Researcher: The target is coenzyme PQQ synthesis protein D (PqqD) from Chloracidobacterium: MNRALIPKHVIVRSVADEAILLNLTTEHYYGLDSVAYSMLRQATSCPTLQDALAALLDEYEVEPERLQQDFNALLEQLQQANLIEIVPPDPVSSDSPPAAAPIS

The starting nanobody, numbered sequentially along its chain, is: QVQLVETGGGLVQPGGSLKLSCAASGSVLRILMMGWYRQAPGKQRELVATMIGDSRILSEDSVKGRFTISRDNAKNTVYLQMNSLKPEDTAVYYCNAVIKTDEVYEYWGQGTQVTVSS

Modeller: Every structure and binding effect here is predicted, and none is measured.

Researcher: The first design swaps the binder's leucine 32 to valine and asparagine 96 to tryptophan. Leu32, in CDR1, rests on target Leu22 and Tyr29, with a backbone hydrogen bond to the latter. Asn96, in CDR3, hydrogen-bonds to target Arg13. In which direction do the swaps push binding?

Modeller: Downward, in the prediction. No reliable bound arrangement emerges, so contacts can't explain the loss. The starting sequence remains the working design.

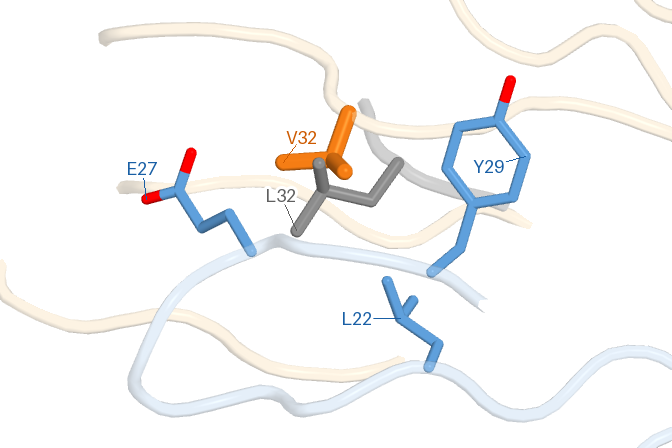
Leucine 32 to valine, with the old side chain gray, the new one orange, and target Leu22, Glu27 and Tyr29 blue. Here and below, any dashes link polar atoms that lie close in one sampled model; a bond that most other predictions lack is treated as absent in the text.

Researcher: Take leucine 58 to phenylalanine, asparagine 96 to glutamine and tyrosine 105 to phenylalanine. Leu58, in CDR2, lies against target Arg13 and Val15, Asn96 bonds to that arginine, and Tyr105 has no lasting contact. Does this improve or worsen binding?

Modeller: It worsens predicted binding. Phe58 spreads along the target's strands but leaves Arg13, which Gln96 only grazes, and Phe105 stays clear. Binder Leu32 also loses its backbone bond, so weaker polar anchoring may be the cost.

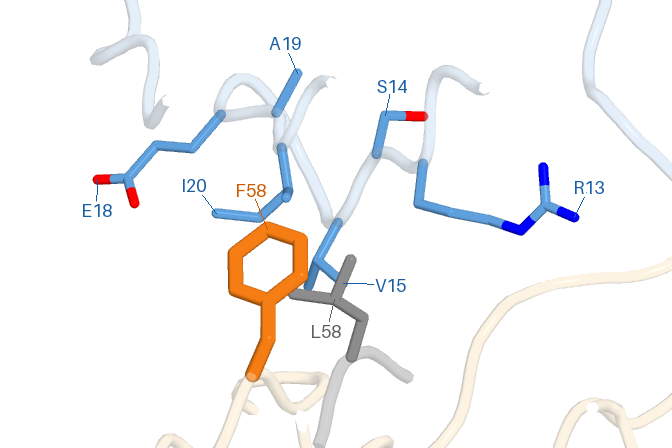
Leucine 58 to phenylalanine, beside target Arg13, Val15 and Ile20.

Researcher: Would aspartate 54 to glutamate with valine 104 to alanine strengthen the binder's grip? Asp54 has no stable contact, while Val104 leans on target Leu24 and Glu27.

Modeller: Yes, it strengthens modelled binding, and both swaps enter the working design. Glu54 still has no steady partner, and Ala104 keeps only target Leu24. A smaller group may sit more easily beside the target's charged Glu27, but the contacts offer no clear explanation.

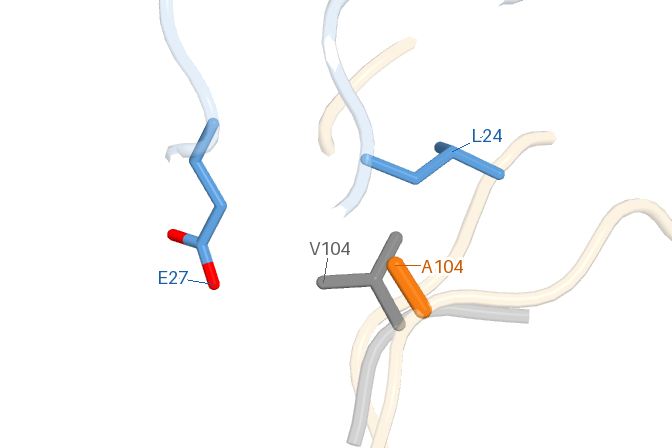
Valine 104 to alanine, beside target Leu24 and Glu27.

Researcher: Next come arginine 30 to tyrosine and serine 59 to arginine. Arg30 forms a salt bridge with target Glu27, and Ser59 brushes target Val15. Does this design gain or lose affinity?

Modeller: Neither; predicted affinity is about unchanged, so the swaps aren't kept. Tyr30 lies against target Glu27 and hydrogen-bonds to it, perhaps making up for the salt bridge. Arg59 remains at the fringe.

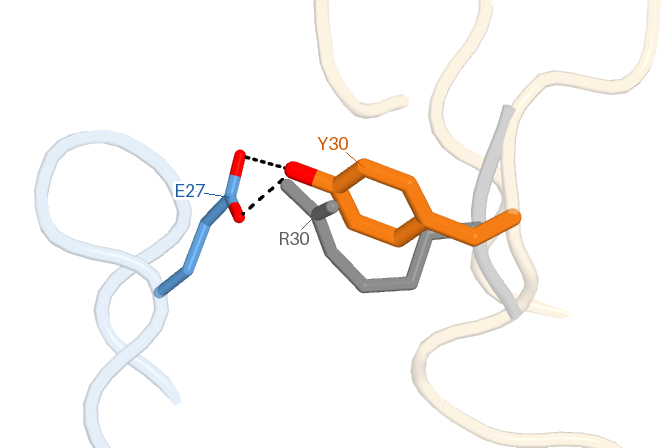
Arginine 30 to tyrosine, beside target Glu27.

Researcher: Consider isoleucine 52 to valine, arginine 56 to tyrosine and valine 98 to phenylalanine. Ile52 sits on target Ile20 and Tyr29, Arg56 shares that Ile20, and Val98 now only skims target Leu22 and Leu24. Is the effect on affinity positive, negative or null?

Modeller: Positive, as computed, and all three join the working design. Val52 keeps the same partners, Tyr56 covers target Ile20, Tyr29 and Gly31, and Phe98 reaches target Ile11, Arg13 and Leu24. Binder Leu32 shifts toward target Leu24 and loses its backbone bond. The rings plausibly cover these largely nonpolar patches more fully, though no swap can take sole credit.

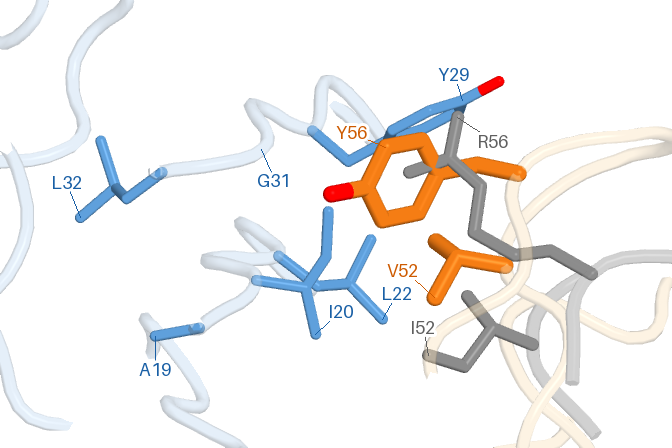
Arginine 56 to tyrosine and isoleucine 52 to valine, near target Ile20, Tyr29 and Gly31.

Researcher: Binder Leu32 now touches target Leu24 and Glu27, while Val52 meets target Ile20 and Tyr29. Which way do leucine 32 to phenylalanine and valine 52 to leucine push binding?

Modeller: Sharply downward, by prediction. Phe32 trades target Leu24 for Leu22, and Leu52 keeps its partners. Binder Phe98 and Ala104 also lose target Leu24, suggesting that the added bulk disturbs neighbouring packing.

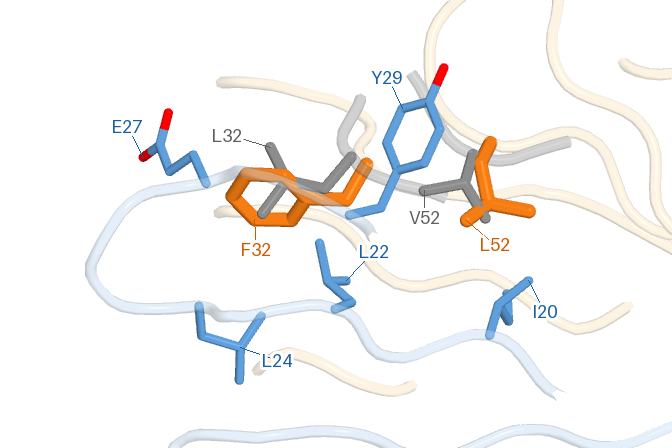
Leucine 32 to phenylalanine and valine 52 to leucine, near target Ile20, Leu22, Leu24 and Tyr29.

Researcher: Suppose leucine 32 to phenylalanine comes with leucine 58 to methionine instead. Leu58 currently spans target Arg13, Ser14, Val15 and Glu18. Can you tell me whether that improves or worsens binding?

Modeller: It is predicted to worsen it. Phe32 touches more of the target and recovers the backbone bond to its Tyr29, but binder Tyr56 loses that tyrosine. Met58 gives up target Arg13 and Glu18 while adding Ile20. Those losses may outweigh the new contacts.

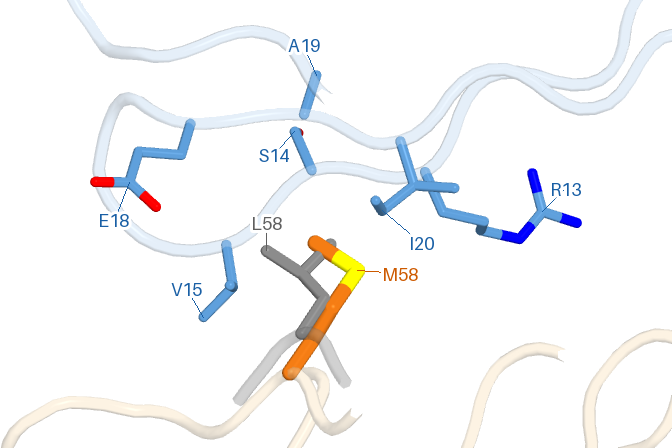
Leucine 58 to methionine, beside target Arg13, Ser14, Val15 and Ile20.

Researcher: Would serine 55 to glycine, tyrosine 56 to phenylalanine and phenylalanine 98 to valine tighten the grip? Ser55 has no steady partner, Tyr56 covers target Ile20, Tyr29 and Gly31, and Phe98 meets target Ile11, Arg13 and Leu24.

Modeller: No, the modelled grip weakens. Gly55 stays unengaged, Phe56 loses target Gly31, and Val98 touches target Ile11 and Leu22 only. Shorter reach at 56 and 98 is a likely cause.

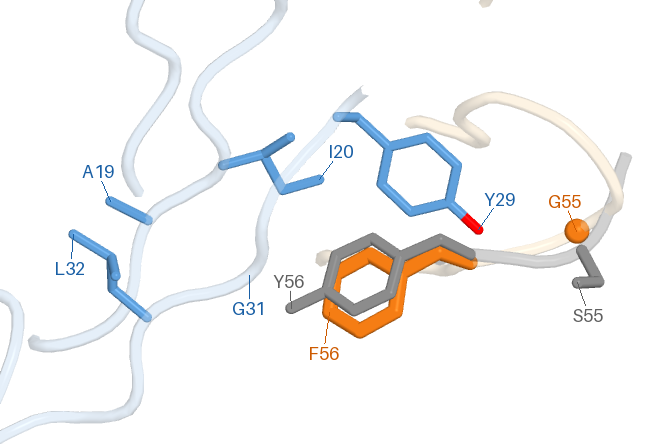
Tyrosine 56 to phenylalanine and serine 55 to glycine, near target Ile20, Tyr29 and Gly31.

Researcher: Now pair serine 55 to glycine, off the contact surface, with leucine 58 to glutamine, where the leucine lies along target Arg13 through Val15 and Glu18. Tell me whether affinity is gained or lost.

Modeller: The design loses predicted affinity. Gln58 touches just target Val15 and Ile20, Gly55 adds no contact, and binder Leu32 slips off target Leu24. A polar amide probably suits those greasy side chains poorly.

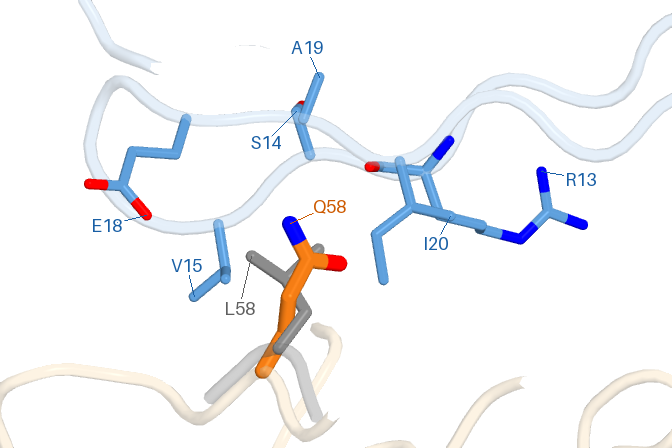
Leucine 58 to glutamine, beside target Val15, Glu18 and Ile20.

Researcher: What about valine 52 to leucine with leucine 58 to tyrosine? The valine rests on target Ile20 and Tyr29, the leucine on the patch around target Val15. Is the effect positive, negative or null?

Modeller: Strongly negative, in the prediction. The binder has no trustworthy placement, so crowding by two larger CDR2 side chains is only a guess.

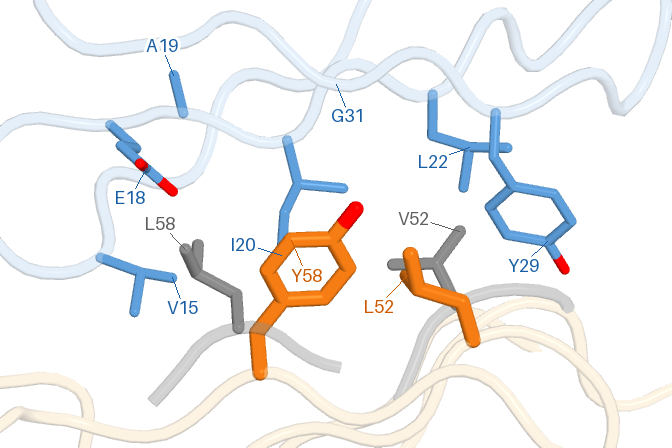
Leucine 58 to tyrosine and valine 52 to leucine, near target Val15, Ile20 and Tyr29.

Researcher: Binder Leu32 lies against target Leu24 and Glu27, and Gly53 just reaches target Tyr29. Where do leucine 32 to glycine and glycine 53 to tyrosine send binding?

Modeller: Downward, as modelled. Tyr53 settles on target Leu22, Glu27 and Tyr29, but Gly32 makes only glancing contact, and binder Phe98 and Ala104 leave target Leu24. The new ring apparently can't repay the packing lost there.

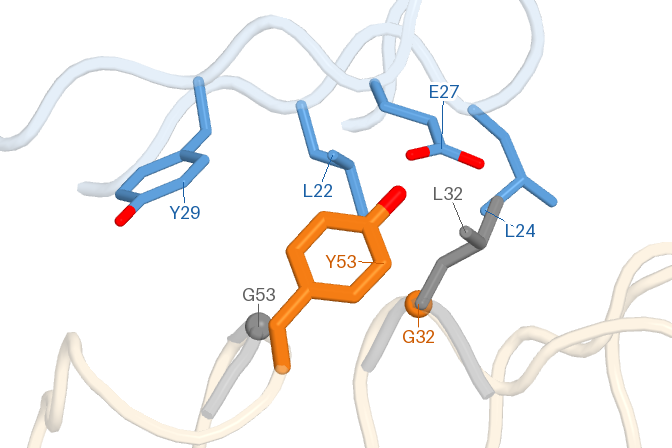
Glycine 53 to tyrosine and leucine 32 to glycine, near target Leu22, Leu24, Glu27 and Tyr29.

Researcher: Another design has leucine 32 to glutamate, valine 52 to leucine and asparagine 96 to glutamate. Leu32 adjoins target Leu24 and Glu27, Val52 sits on target Ile20 and Tyr29, and Asn96 now hardly meets target Arg13. Does binding improve or worsen?

Modeller: Predicted binding worsens greatly, with no dependable complex to inspect. Glu32 might be repelled by target Glu27, and Leu52 again accompanies a large loss, but neither is isolated as the cause.

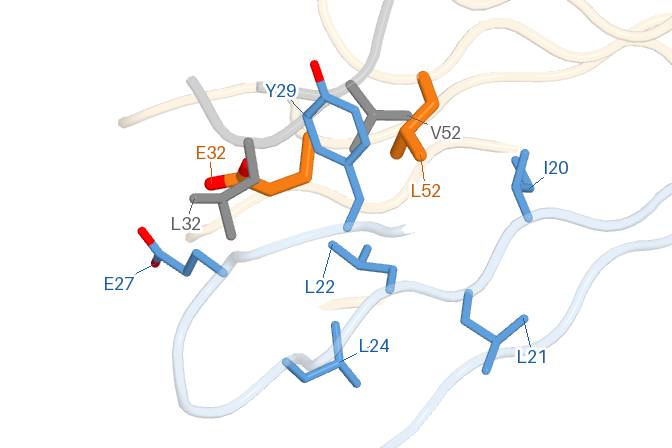
Valine 52 to leucine and leucine 32 to glutamate, near target Ile20, Leu24, Glu27 and Tyr29.

Researcher: Would leucine 32 to phenylalanine, leucine 58 to isoleucine and phenylalanine 98 to aspartate strengthen the hold? The old residues cover, respectively, target Leu24 and Glu27, the Val15 patch, and Ile11, Arg13 and Leu24.

Modeller: No, the computed hold is far weaker. Asp98 forms a salt bridge with target Arg13, Phe32 adds target Leu22, and Ile58 touches only target Val15 and Ile20. The binder also shifts its position. A charge pair seems a poor replacement for the ring's nonpolar coverage, though the other swaps may contribute.

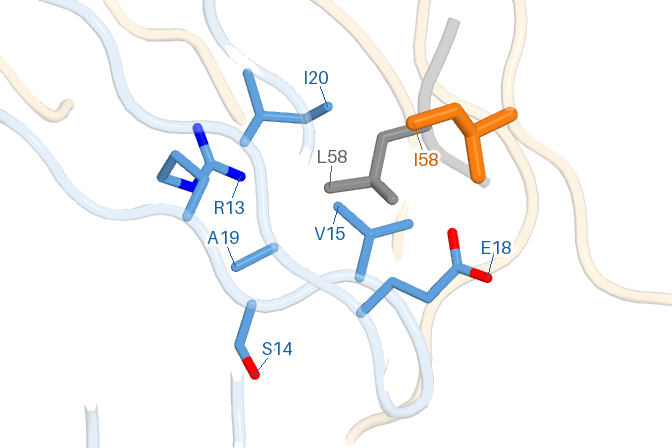
Leucine 58 to isoleucine, beside target Arg13, Val15 and Ile20.

Researcher: Take leucine 32 to tyrosine, valine 52 to glycine and phenylalanine 98 to methionine. Binder Leu32 and Phe98 both border target Leu24, while Val52 covers target Ile20 and Tyr29. Does this design gain or lose affinity?

Modeller: It is expected to lose affinity. Tyr32 hydrogen-bonds to target Glu27 and restores the backbone bond to target Tyr29. However, Gly52 scarcely reaches its partners and Met98 retains only target Ile11, so lost packing probably outweighs the new bonds.

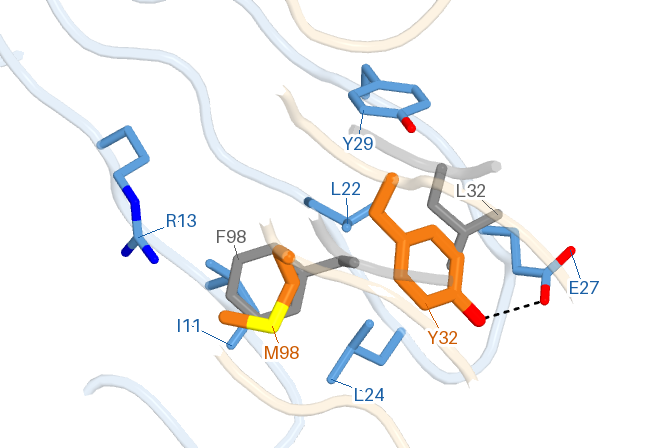
Leucine 32 to tyrosine and phenylalanine 98 to methionine, near target Ile11, Leu24, Glu27 and Tyr29.

Researcher: Leu58 and Phe98 share target Arg13, and extend to its Val15 and Ile11 respectively. Is the effect of leucine 58 to threonine with phenylalanine 98 to isoleucine positive, negative or null?

Modeller: Negative, by prediction. Thr58 holds only target Val15, and Ile98 merely grazes target Arg13 and Leu24. Both branch close to the backbone and likely lack the reach of the residues they replace.

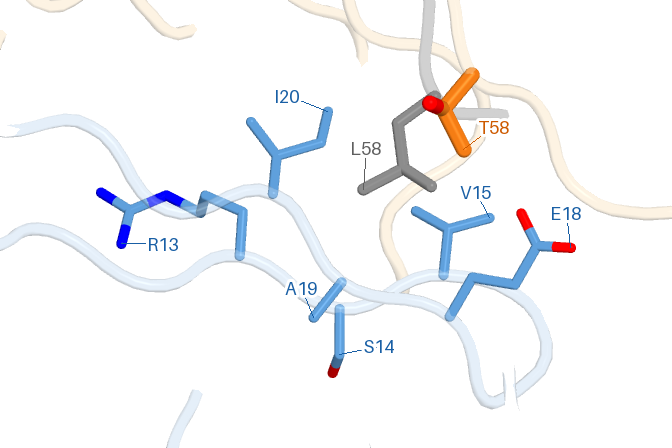
Leucine 58 to threonine, beside target Arg13, Ser14 and Val15.

Researcher: In which direction do leucine 32 to valine and leucine 58 to glutamine move binding? The first leucine touches target Leu24 and Glu27, the second target Arg13 through Val15 and Glu18.

Modeller: Downward, as computed. Val32 exchanges target Leu24 for Leu22, and Gln58 keeps only target Val15. The thinner coverage at 58 is a plausible reason.

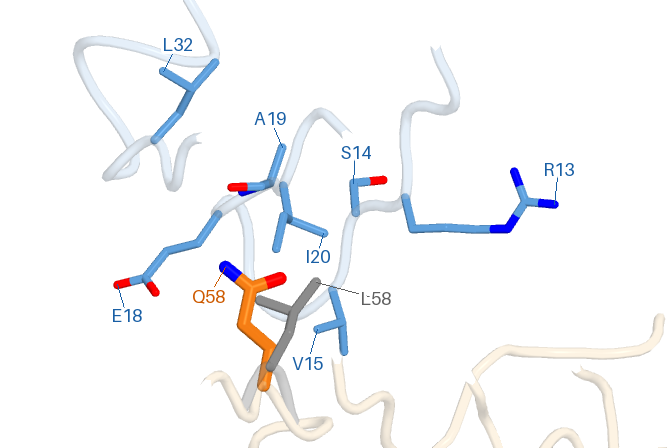
Leucine 58 to glutamine, beside target Arg13, Val15 and Glu18.

Researcher: Do valine 28 to isoleucine and serine 59 to glycine improve or worsen binding? Val28 has no persistent contact, and Ser59 only skims target Val15.

Modeller: They improve predicted binding, and both are kept. Ile28 remains off the target and Gly59 still just brushes it, while binder Leu47 replaces Glu60 against target Val15. Glycine might ease the backbone beside Leu58, but the contacts don't explain the gain, since Leu47 makes that contact in losing designs too.

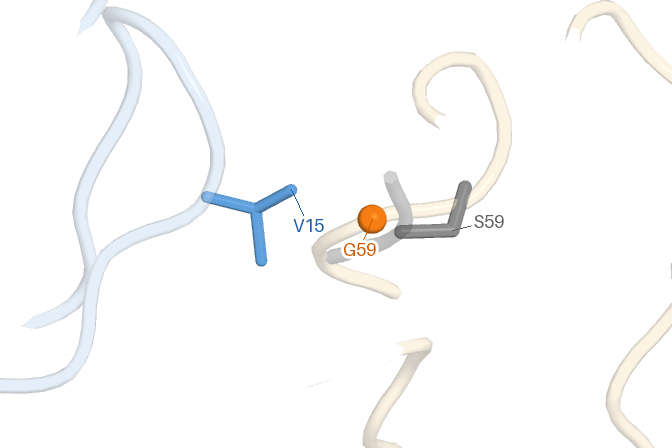
Serine 59 to glycine, beside target Val15.

Researcher: Which design comes out best overall?

Modeller: That one, which is predicted to bind far better than the start. It carries valine 28 to isoleucine, isoleucine 52 to valine, aspartate 54 to glutamate, arginine 56 to tyrosine, serine 59 to glycine, valine 98 to phenylalanine and valine 104 to alanine.

Its sequence is: QVQLVETGGGLVQPGGSLKLSCAASGSILRILMMGWYRQAPGKQRELVATMVGESYILGEDSVKGRFTISRDNAKNTVYLQMNSLKPEDTAVYYCNAFIKTDEAYEYWGQGTQVTVSS

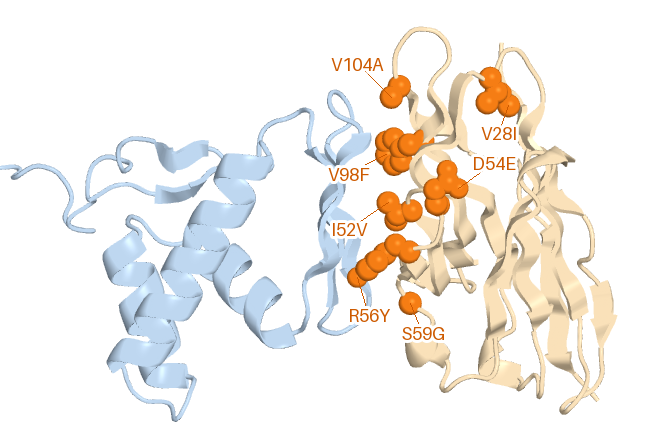
The whole final complex, with the target pale blue, the binder pale orange and side chains that differ from the start as orange spheres.

Researcher: So what does this target want from a binder?

Modeller: The predictions favor closely fitted nonpolar cover over its strands. That means aromatic rings at binder 56 and 98: tyrosine over target Ile20, Tyr29 and Gly31, and phenylalanine over target Ile11, Arg13 and Leu24. Alongside them, the binder does best with leucine at 58 around target Val15, leucine at 32, compact valine at 52 and small alanine at 104.

Polar contacts complete the modelled interface. Binder Arg30 and Lys100 pair with target Glu27, although tyrosine appears tolerated at 30, and binder Glu106 and Tyr37 hold target Arg13.

The predictions argue against leucine at 52, which appears only in large losses, against removing the ring at 98, and against the replacements tried at 32, 58 and 96. Because the swaps come in groups, these are patterns and not isolated effects. They also suggest avoiding designs that gain a hydrogen bond or salt bridge at the expense of well-fitted packing.